Q: The target is an archaeal HEPN domain-containing protein: MEGYLDYKKNPKEYVYAKVYESLVEARLALEMLKRGLLKNASAKAFLSVKSAVSALLVSKLNEILKGKDEKERSWYENVGYSAPTTGLIGIAKEFKKLGIDIENVVKTALLLHKFSYNGFDPNFVDYRNEDEVADDIREVIEWVLNIDKYFKDVWDEKLEKEREEIRKA

The starting minibinder is: MSEKEKKHMKKLKKIIKRYEKLKEEVDKGEYDPEEALKEGIKILEDLDKLEFEMGVNLNKYLLKITAVLRKIEKKIEEEKKKQ

In silico complex, binder last:
């Protein structure tokens, strides 16, 4: 079992690992989707975004931290860097200030997260049918297919090969 | 190791054994494609659920299961074209 990465010692290694994880999770989401595992696919689609946002946050951490007080700096450095579910909306708003627009994909991923728990339970469901869920999964994966623009400094043949596997899924 | 962790590891070992048996049957070509497909999809679902419960990354095994599923699906498609 893989341990956790210490982003403070090896930030590029952390970013690379999270980008790779995001791409694999996106591939798994599509593999599960085509086989009718809609809740599992929704969960993987959510995790794919979460992994990518964590990578992005660590890669831009110094910019995010500028002008923040010690309480906010401490939260990002010790908790927020991992893109916890409850922090995703706030993180997306910070990226908007930097001109990086991820609010739509983060909000869609959170809907898929909720669906992965609840399915079509009428007390909780946000979707009318399976096609609407599948469309949101595919929309999220399309965003993941285009994250290379944020990670040019670590993007290599291995990551590119993994991206191509998503297109084949 | 906690009792919860021991239970999860036991479940994981059982799912891995199911995967290994399925892969062996598929590699040998000695299987009922429809039954193998059902089992492969169930293994995928069970392992993903266990991954969530354990809070670990099992993506490598999940990908291995999908590779076996692709082989089974290819055989089903080939048999349908022979009618």
């Amino acid at each position: 079992m893989e341990g956790y990465l210490d982003y403070k010692k090896n930030p590029k290694e952390y970013v690379y690992a999270k980008v790779y994880e995001s791409l694999v999770e996106a591939r798994l989401a599509l593999e599960m989707l085509k086989r009718g595992l809609l809740k599992n696919a929704s969960a993987k689609a959510f995790l794919s975004v979460k992994s990518a946002v964590s990578a992005l946050l660590v890669s831009k951490l110094n910019e995010i931290l500028k002008g923040k007080d010690e309480k906010e700096r401490s939260w990002y450095e010790n908790v927020g860097y991992s893109a916890p579910t409850t922090g995703l909306i706030g993180i997306a708003k910070e990226f908007k200030k930097l001109g990086i627009d991820i609010e739509n994909v983060v909000k869609t991923a959170l809907l898929l997260h909720k669906f992965s728990y609840n399915g079509f339970d009428p007390n909780f469901v946000d979707y009318r049918n399976e096609d609407e869920v599948a469309d949101d999964i595919r929309e999220v994966i399309e965003w993941v297919l285009n994250i290379d623009k944020y990670f040019k400094d670590v993007w290599d043949e291995k990551l590119e090969k993994e991206r191509e596997e998503i297109r084949k899924a | 190791m906690s009792e919860k962790e021991k239970k999860h590891m036991k479940k994981l070992k059982k799912i891995i054994k199911r995967y290994e048996k399925l892969k062996e049957e598929v590699d040998k070509g000695e299987y009922d494609p429809e039954e193998a497909l059902k089992e492969g999809i169930k293994i995928l679902e069970d392992l993903d659920k266990l991954e969530f419960e354990m809070g670990v990354n099992l993506n490598k095994y999940l990908l291995k299961i999908t590779a076996v599923l692709r082989k089974i699906e290819k055989k089903i498609e080939e048999e349908k074209k022979k009618q």

A: All structures and binding effects discussed here are computed, not measured.

Q: The first variant changes the binder's L to P at position 62, L to Y at 69 and E to H at 73. What happens?

A: Originally, L62 rests against the target's L28 and M32, while L69 touches target R35 and E73 forms a salt bridge with it. Predicted affinity falls sharply, and no reliable binding arrangement emerges. Proline may disrupt the binder's third helix, but the changes cannot be judged separately. The starting design remains the incumbent, the best so far and the base for further changes.

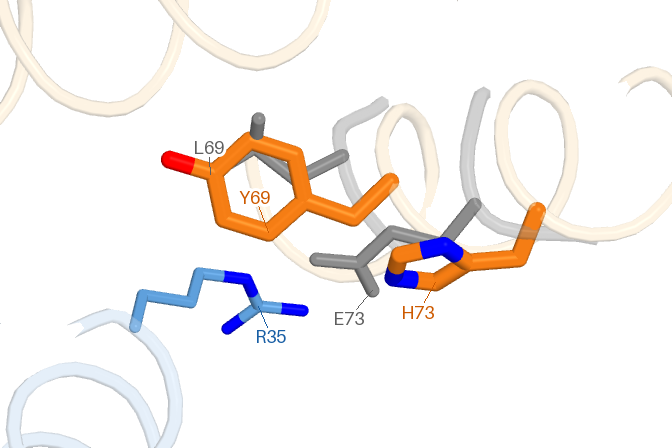
E to H at 73 and L to Y at 69, overlaid on the starting pose near target R35, with old side chains gray, new ones orange and target residues blue. In every panel, a dashed line is a polar contact in that particular model; some don't hold up in repeat predictions, and the text doesn't count them.

Q: What about I to W at position 41, L to M at 62 and E to L at 73?

A: I41 lies against target R35 and L37, and the other two have the contacts just described. This variant comes out far behind in the prediction, with no dependable placement. Crowding by tryptophan or loss of the salt bridge could contribute.

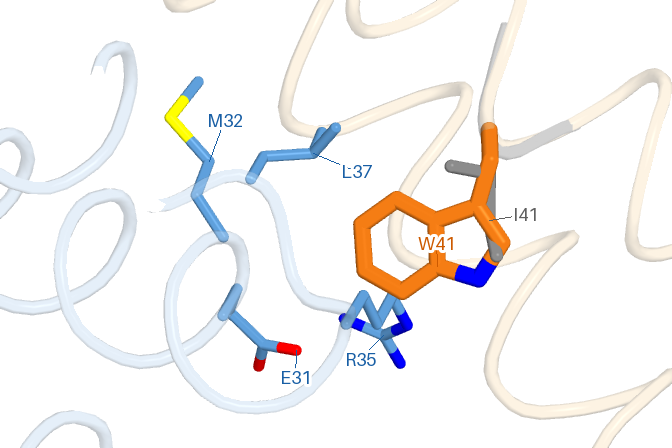
I to W at 41, overlaid on the starting pose near target E31, M32, R35 and L37.

Q: And T to V at position 66?

A: T66, in the third helix, touches target E31. Predicted affinity rises, making this the incumbent. Valine keeps that contact. It has threonine's shape with a methyl replacing the hydroxyl, which probably suits the nonpolar stretch of the glutamate side chain.

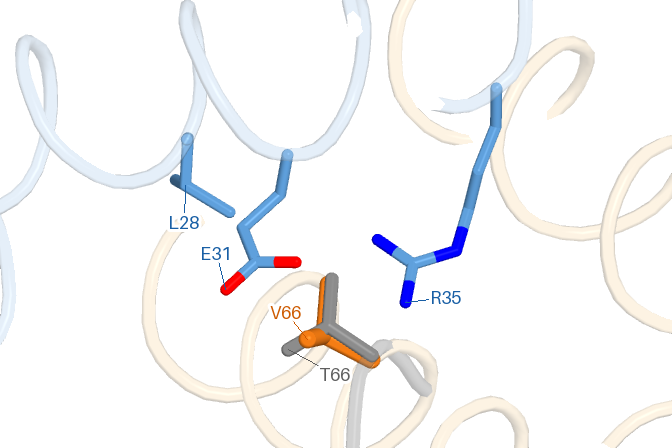
T to V at 66, with target L28, E31 and R35.

Q: What does E to R at position 45 do?

A: E45, in the second helix, leans on target L37. Predicted affinity is about the same, so the incumbent stays. Arginine touches L37 too, suggesting that this contact depends little on charge.

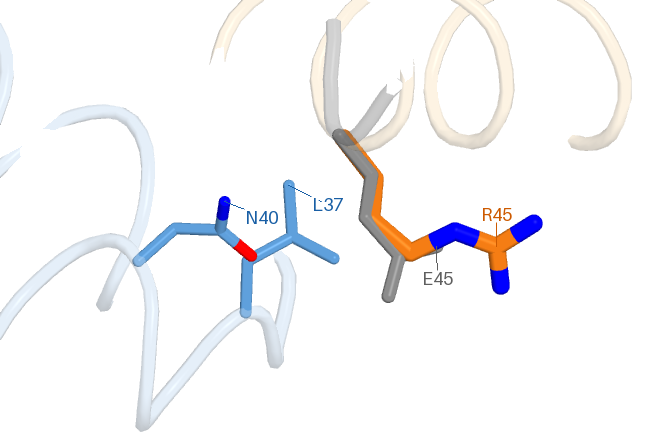
E to R at 45, with target L37 and N40.

Q: How about E to D at position 45, E to A at 51 and L to F at 63?

A: Besides E45's contact with target L37, E51 forms a salt bridge with target K44, and L63 nestles against target V24, R27 and L28. The variant comes out level and is not kept. D45 retains L37 and adds a hydrogen bond to target N40, A51 has no stable partner, and F63 keeps leucine's neighbors. Elsewhere, binder N59 loses target V24, and binder R70 loses a salt bridge to target E165. Gains and losses may cancel.

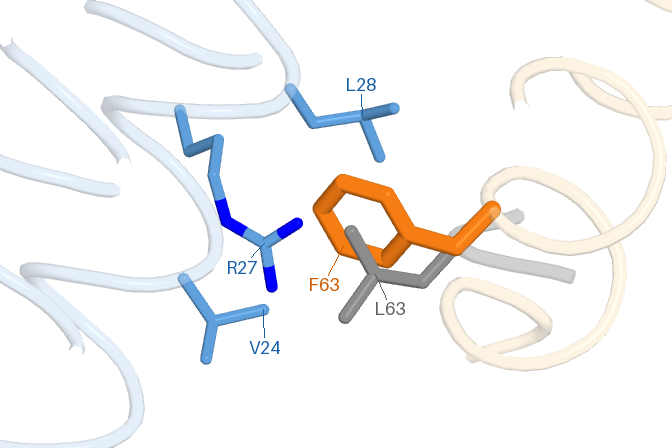
L to F at 63, with target V24, R27 and L28.

Q: And L to F at position 63 alone?

A: With only this leucine replaced, beside target V24, R27 and L28, predicted affinity decreases. Phenylalanine reaches the same residues, but binder R70 again loses target E165. The larger ring may fit less well, a cost that the accompanying changes perhaps offset in the previous variant. Leucine stays.

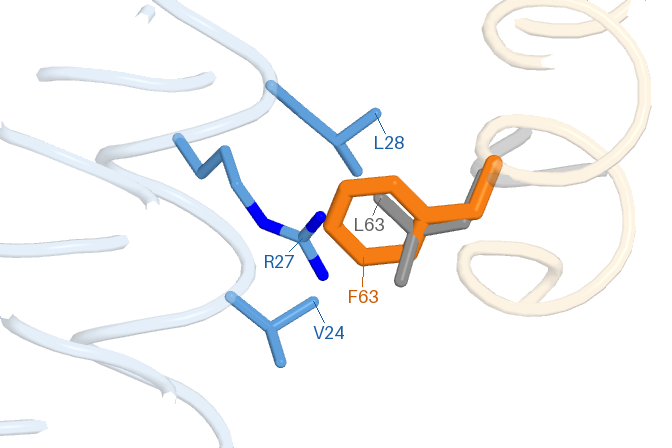
L to F at 63 alone, with target V24, R27 and L28.

Q: What follows from K to N at position 49?

A: K49, in the second helix, only grazes target N40. The variant comes out ahead in the prediction and becomes the incumbent. N49 hydrogen bonds to N40, so a shorter polar side chain seems better placed to meet that amide.

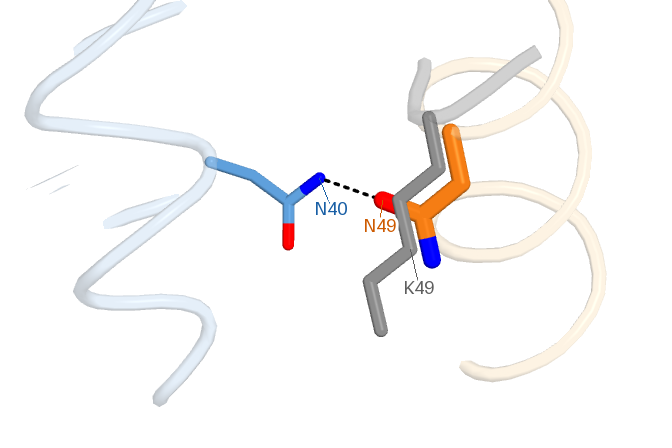
K to N at 49, with target N40.

Q: What about P to A at position 33?

A: P33, in the second helix, makes no lasting contact with the target. Predicted affinity hardly moves. Alanine makes none either, and proline is retained.

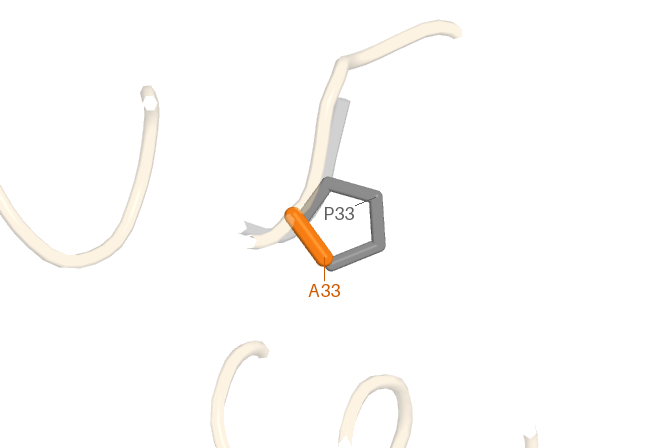
P to A at 33, with no target residue close enough to draw.

Q: Suppose we combine E to K at position 35, D to G at 48 and F to Q at 52?

A: All sit in the second helix. E35 has no stable target partner. D48 touches target M32, hydrogen bonds to N40 and pairs with K44, while F52 rests on target Y117. Predicted affinity increases, and all three changes enter the incumbent. K35 still lacks a partner, G48 merely brushes N40, and Q52 keeps Y117 while adding a hydrogen bond to target S116. That bond might help, as might removing a partly buried aspartate, but no single change can take the credit.

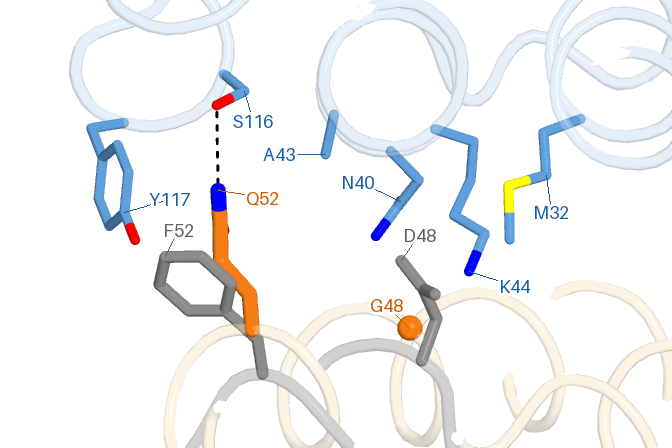
D to G at 48 and F to Q at 52, with target M32, N40, A43, K44, S116 and Y117.

Q: Then Q to S at position 52?

A: Q52 engages target S116 and Y117. Predicted affinity holds about steady. Serine keeps neither contact, which suggests that they are dispensable. The incumbent keeps glutamine.

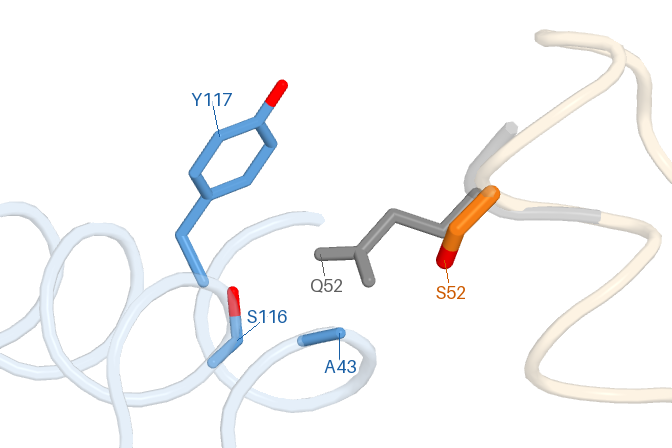
Q to S at 52, with target A43, S116 and Y117.

Q: How do E to Q at position 51, Q to L at 52 and E to Q at 73 fare together?

A: E51 and E73 form salt bridges with target K44 and R35 respectively, and Q52 meets target S116 and Y117. Predicted affinity falls, so the incumbent stands. Both bridges become hydrogen bonds, L52 shifts to target A43, and binder N49 gains a backbone hydrogen bond with target N40. Weaker charge pairing is a plausible cause, though the leucine could also matter.

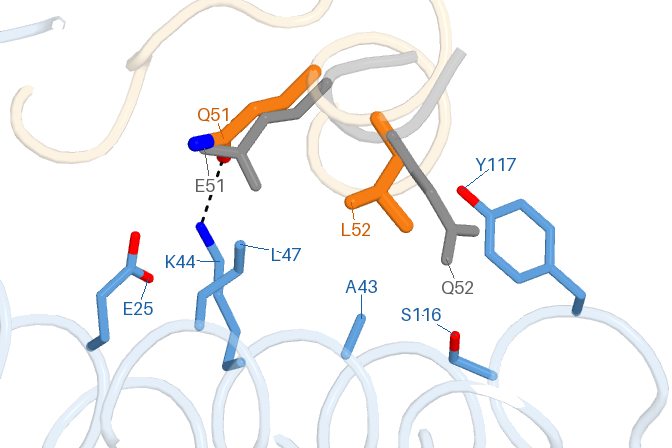
Q to L at 52 and E to Q at 51, with target E25, A43, K44, L47, S116 and Y117.

Q: And E to W at position 51?

A: This replaces the glutamate paired with target K44. The variant comes out far behind in the prediction and is dropped. W51 touches target L47 instead, and binder L63 loses target V24. Since alanine was tolerated here in a combination, tryptophan's bulk is a likelier explanation than the missing charge alone.

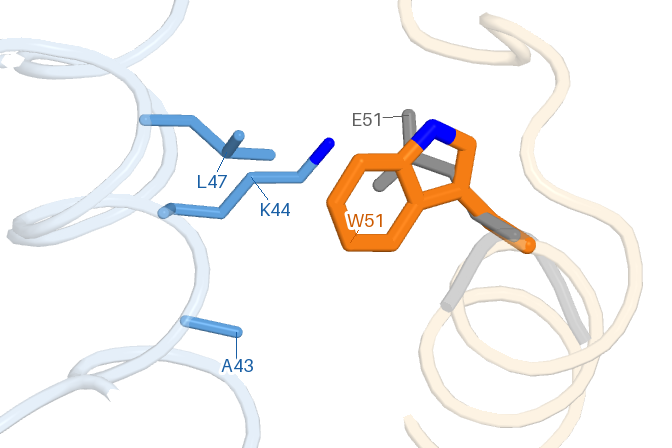
E to W at 51, with target A43, K44 and L47.

Q: What does E to K at position 34 do?

A: E34, in the second helix, has no persistent target contact. The prediction is essentially unchanged. Lysine finds no partner either, and the change is not kept.

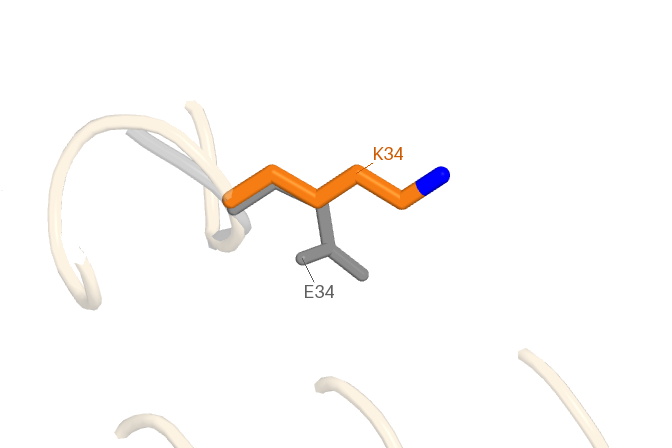
E to K at 34, with no target residue near enough to show.

Q: How about E to S at position 45?

A: E45 still rests on target L37. The variant comes out even, so glutamate stays. Serine keeps L37 and adds side-chain and backbone hydrogen bonding with target N40, but binder R70 loses target E165, possibly cancelling the benefit.

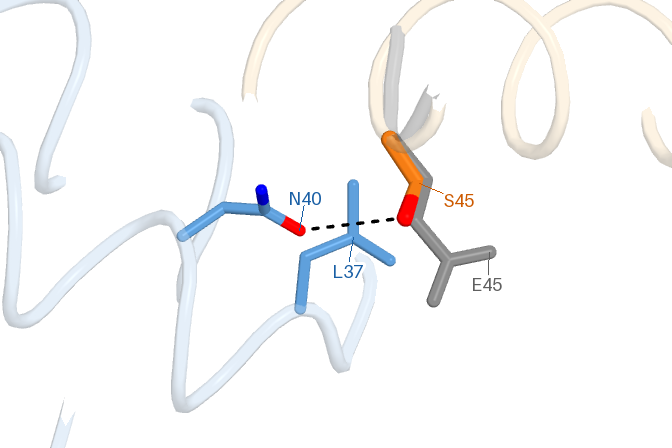
E to S at 45, with target L37 and N40.

Q: And V to L at position 66?

A: V66 lies against target E31. Predicted affinity is similar, and valine remains. Leucine also reaches target R35, and binder E45 gains a backbone hydrogen bond with target N40. However, binder I41 loses R35, and binder L63 loses target V24 and R27. The larger side chain appears to redistribute the packing without improving it.

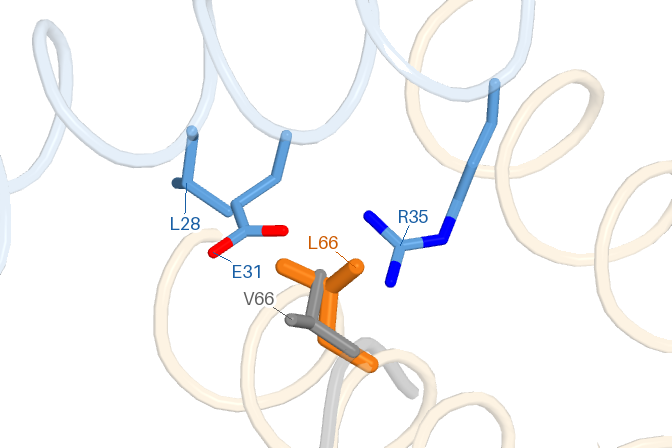
V to L at 66, with target L28, E31 and R35.

Q: What about N to D at position 49?

A: N49 hydrogen bonds to target N40. Predicted affinity shows no real shift, leaving the incumbent in place. Aspartate makes the bond too, so length and hydrogen bonding seem to matter more than whether the group is neutral or acidic.

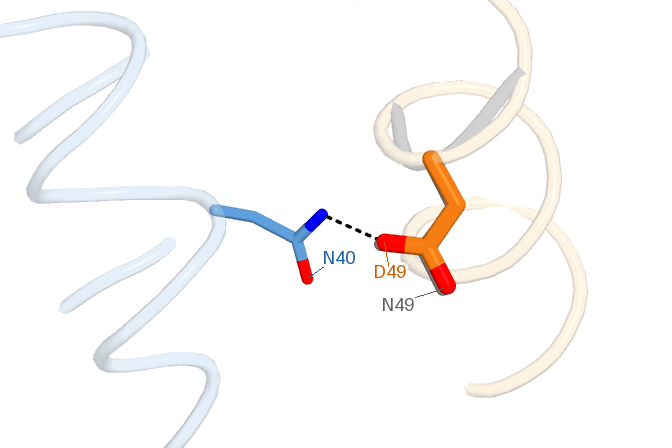
N to D at 49, with target N40.

Q: Which design is best overall?

A: The incumbent carrying E to K at position 35, D to G at 48, K to N at 49, F to Q at 52 and T to V at 66. It comes out far ahead of the start in the prediction, with a confidently modelled interface.

Its sequence is: MSEKEKKHMKKLKKIIKRYEKLKEEVDKGEYDPEKALKEGIKILEDLGNLEQEMGVNLNKYLLKIVAVLRKIEKKIEEEKKKQ

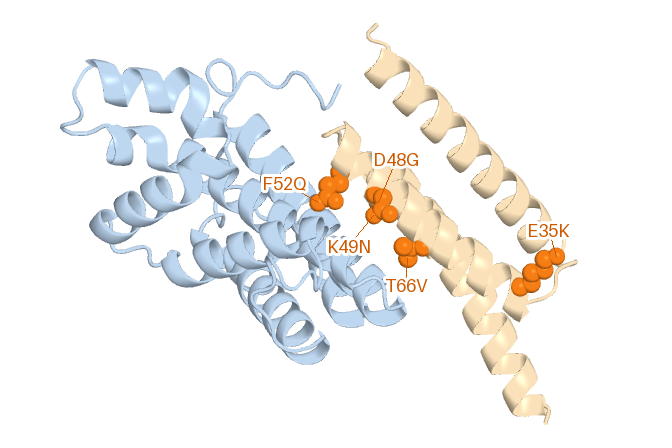
The final complex, with the target pale blue, the binder pale orange and side chains that differ from the start as orange spheres.

Q: What does this target want from a binder?

A: The predictions favor a nonpolar face across two helices: binder I41 and L44 around target M32 and L37, L62 and L63 around target L28, and L69 against target R35. Valine or leucine suits position 66, beside target E31, and asparagine or aspartate suits 49, bonding to target N40. The best model also pairs binder E51 and N59 with target K44, R70 with target E31 and E165, and E73 with target R35.

Positions 33, 34 and 45 tolerate the substitutions tried, and 52 accepts glutamine or serine. K35 and G48 are supported only as part of a combination. The predictions argue against aromatic bulk at 51 and 63 and, less certainly because the changes came in groups, against proline at 62, tryptophan at 41 and removing the charge at 73.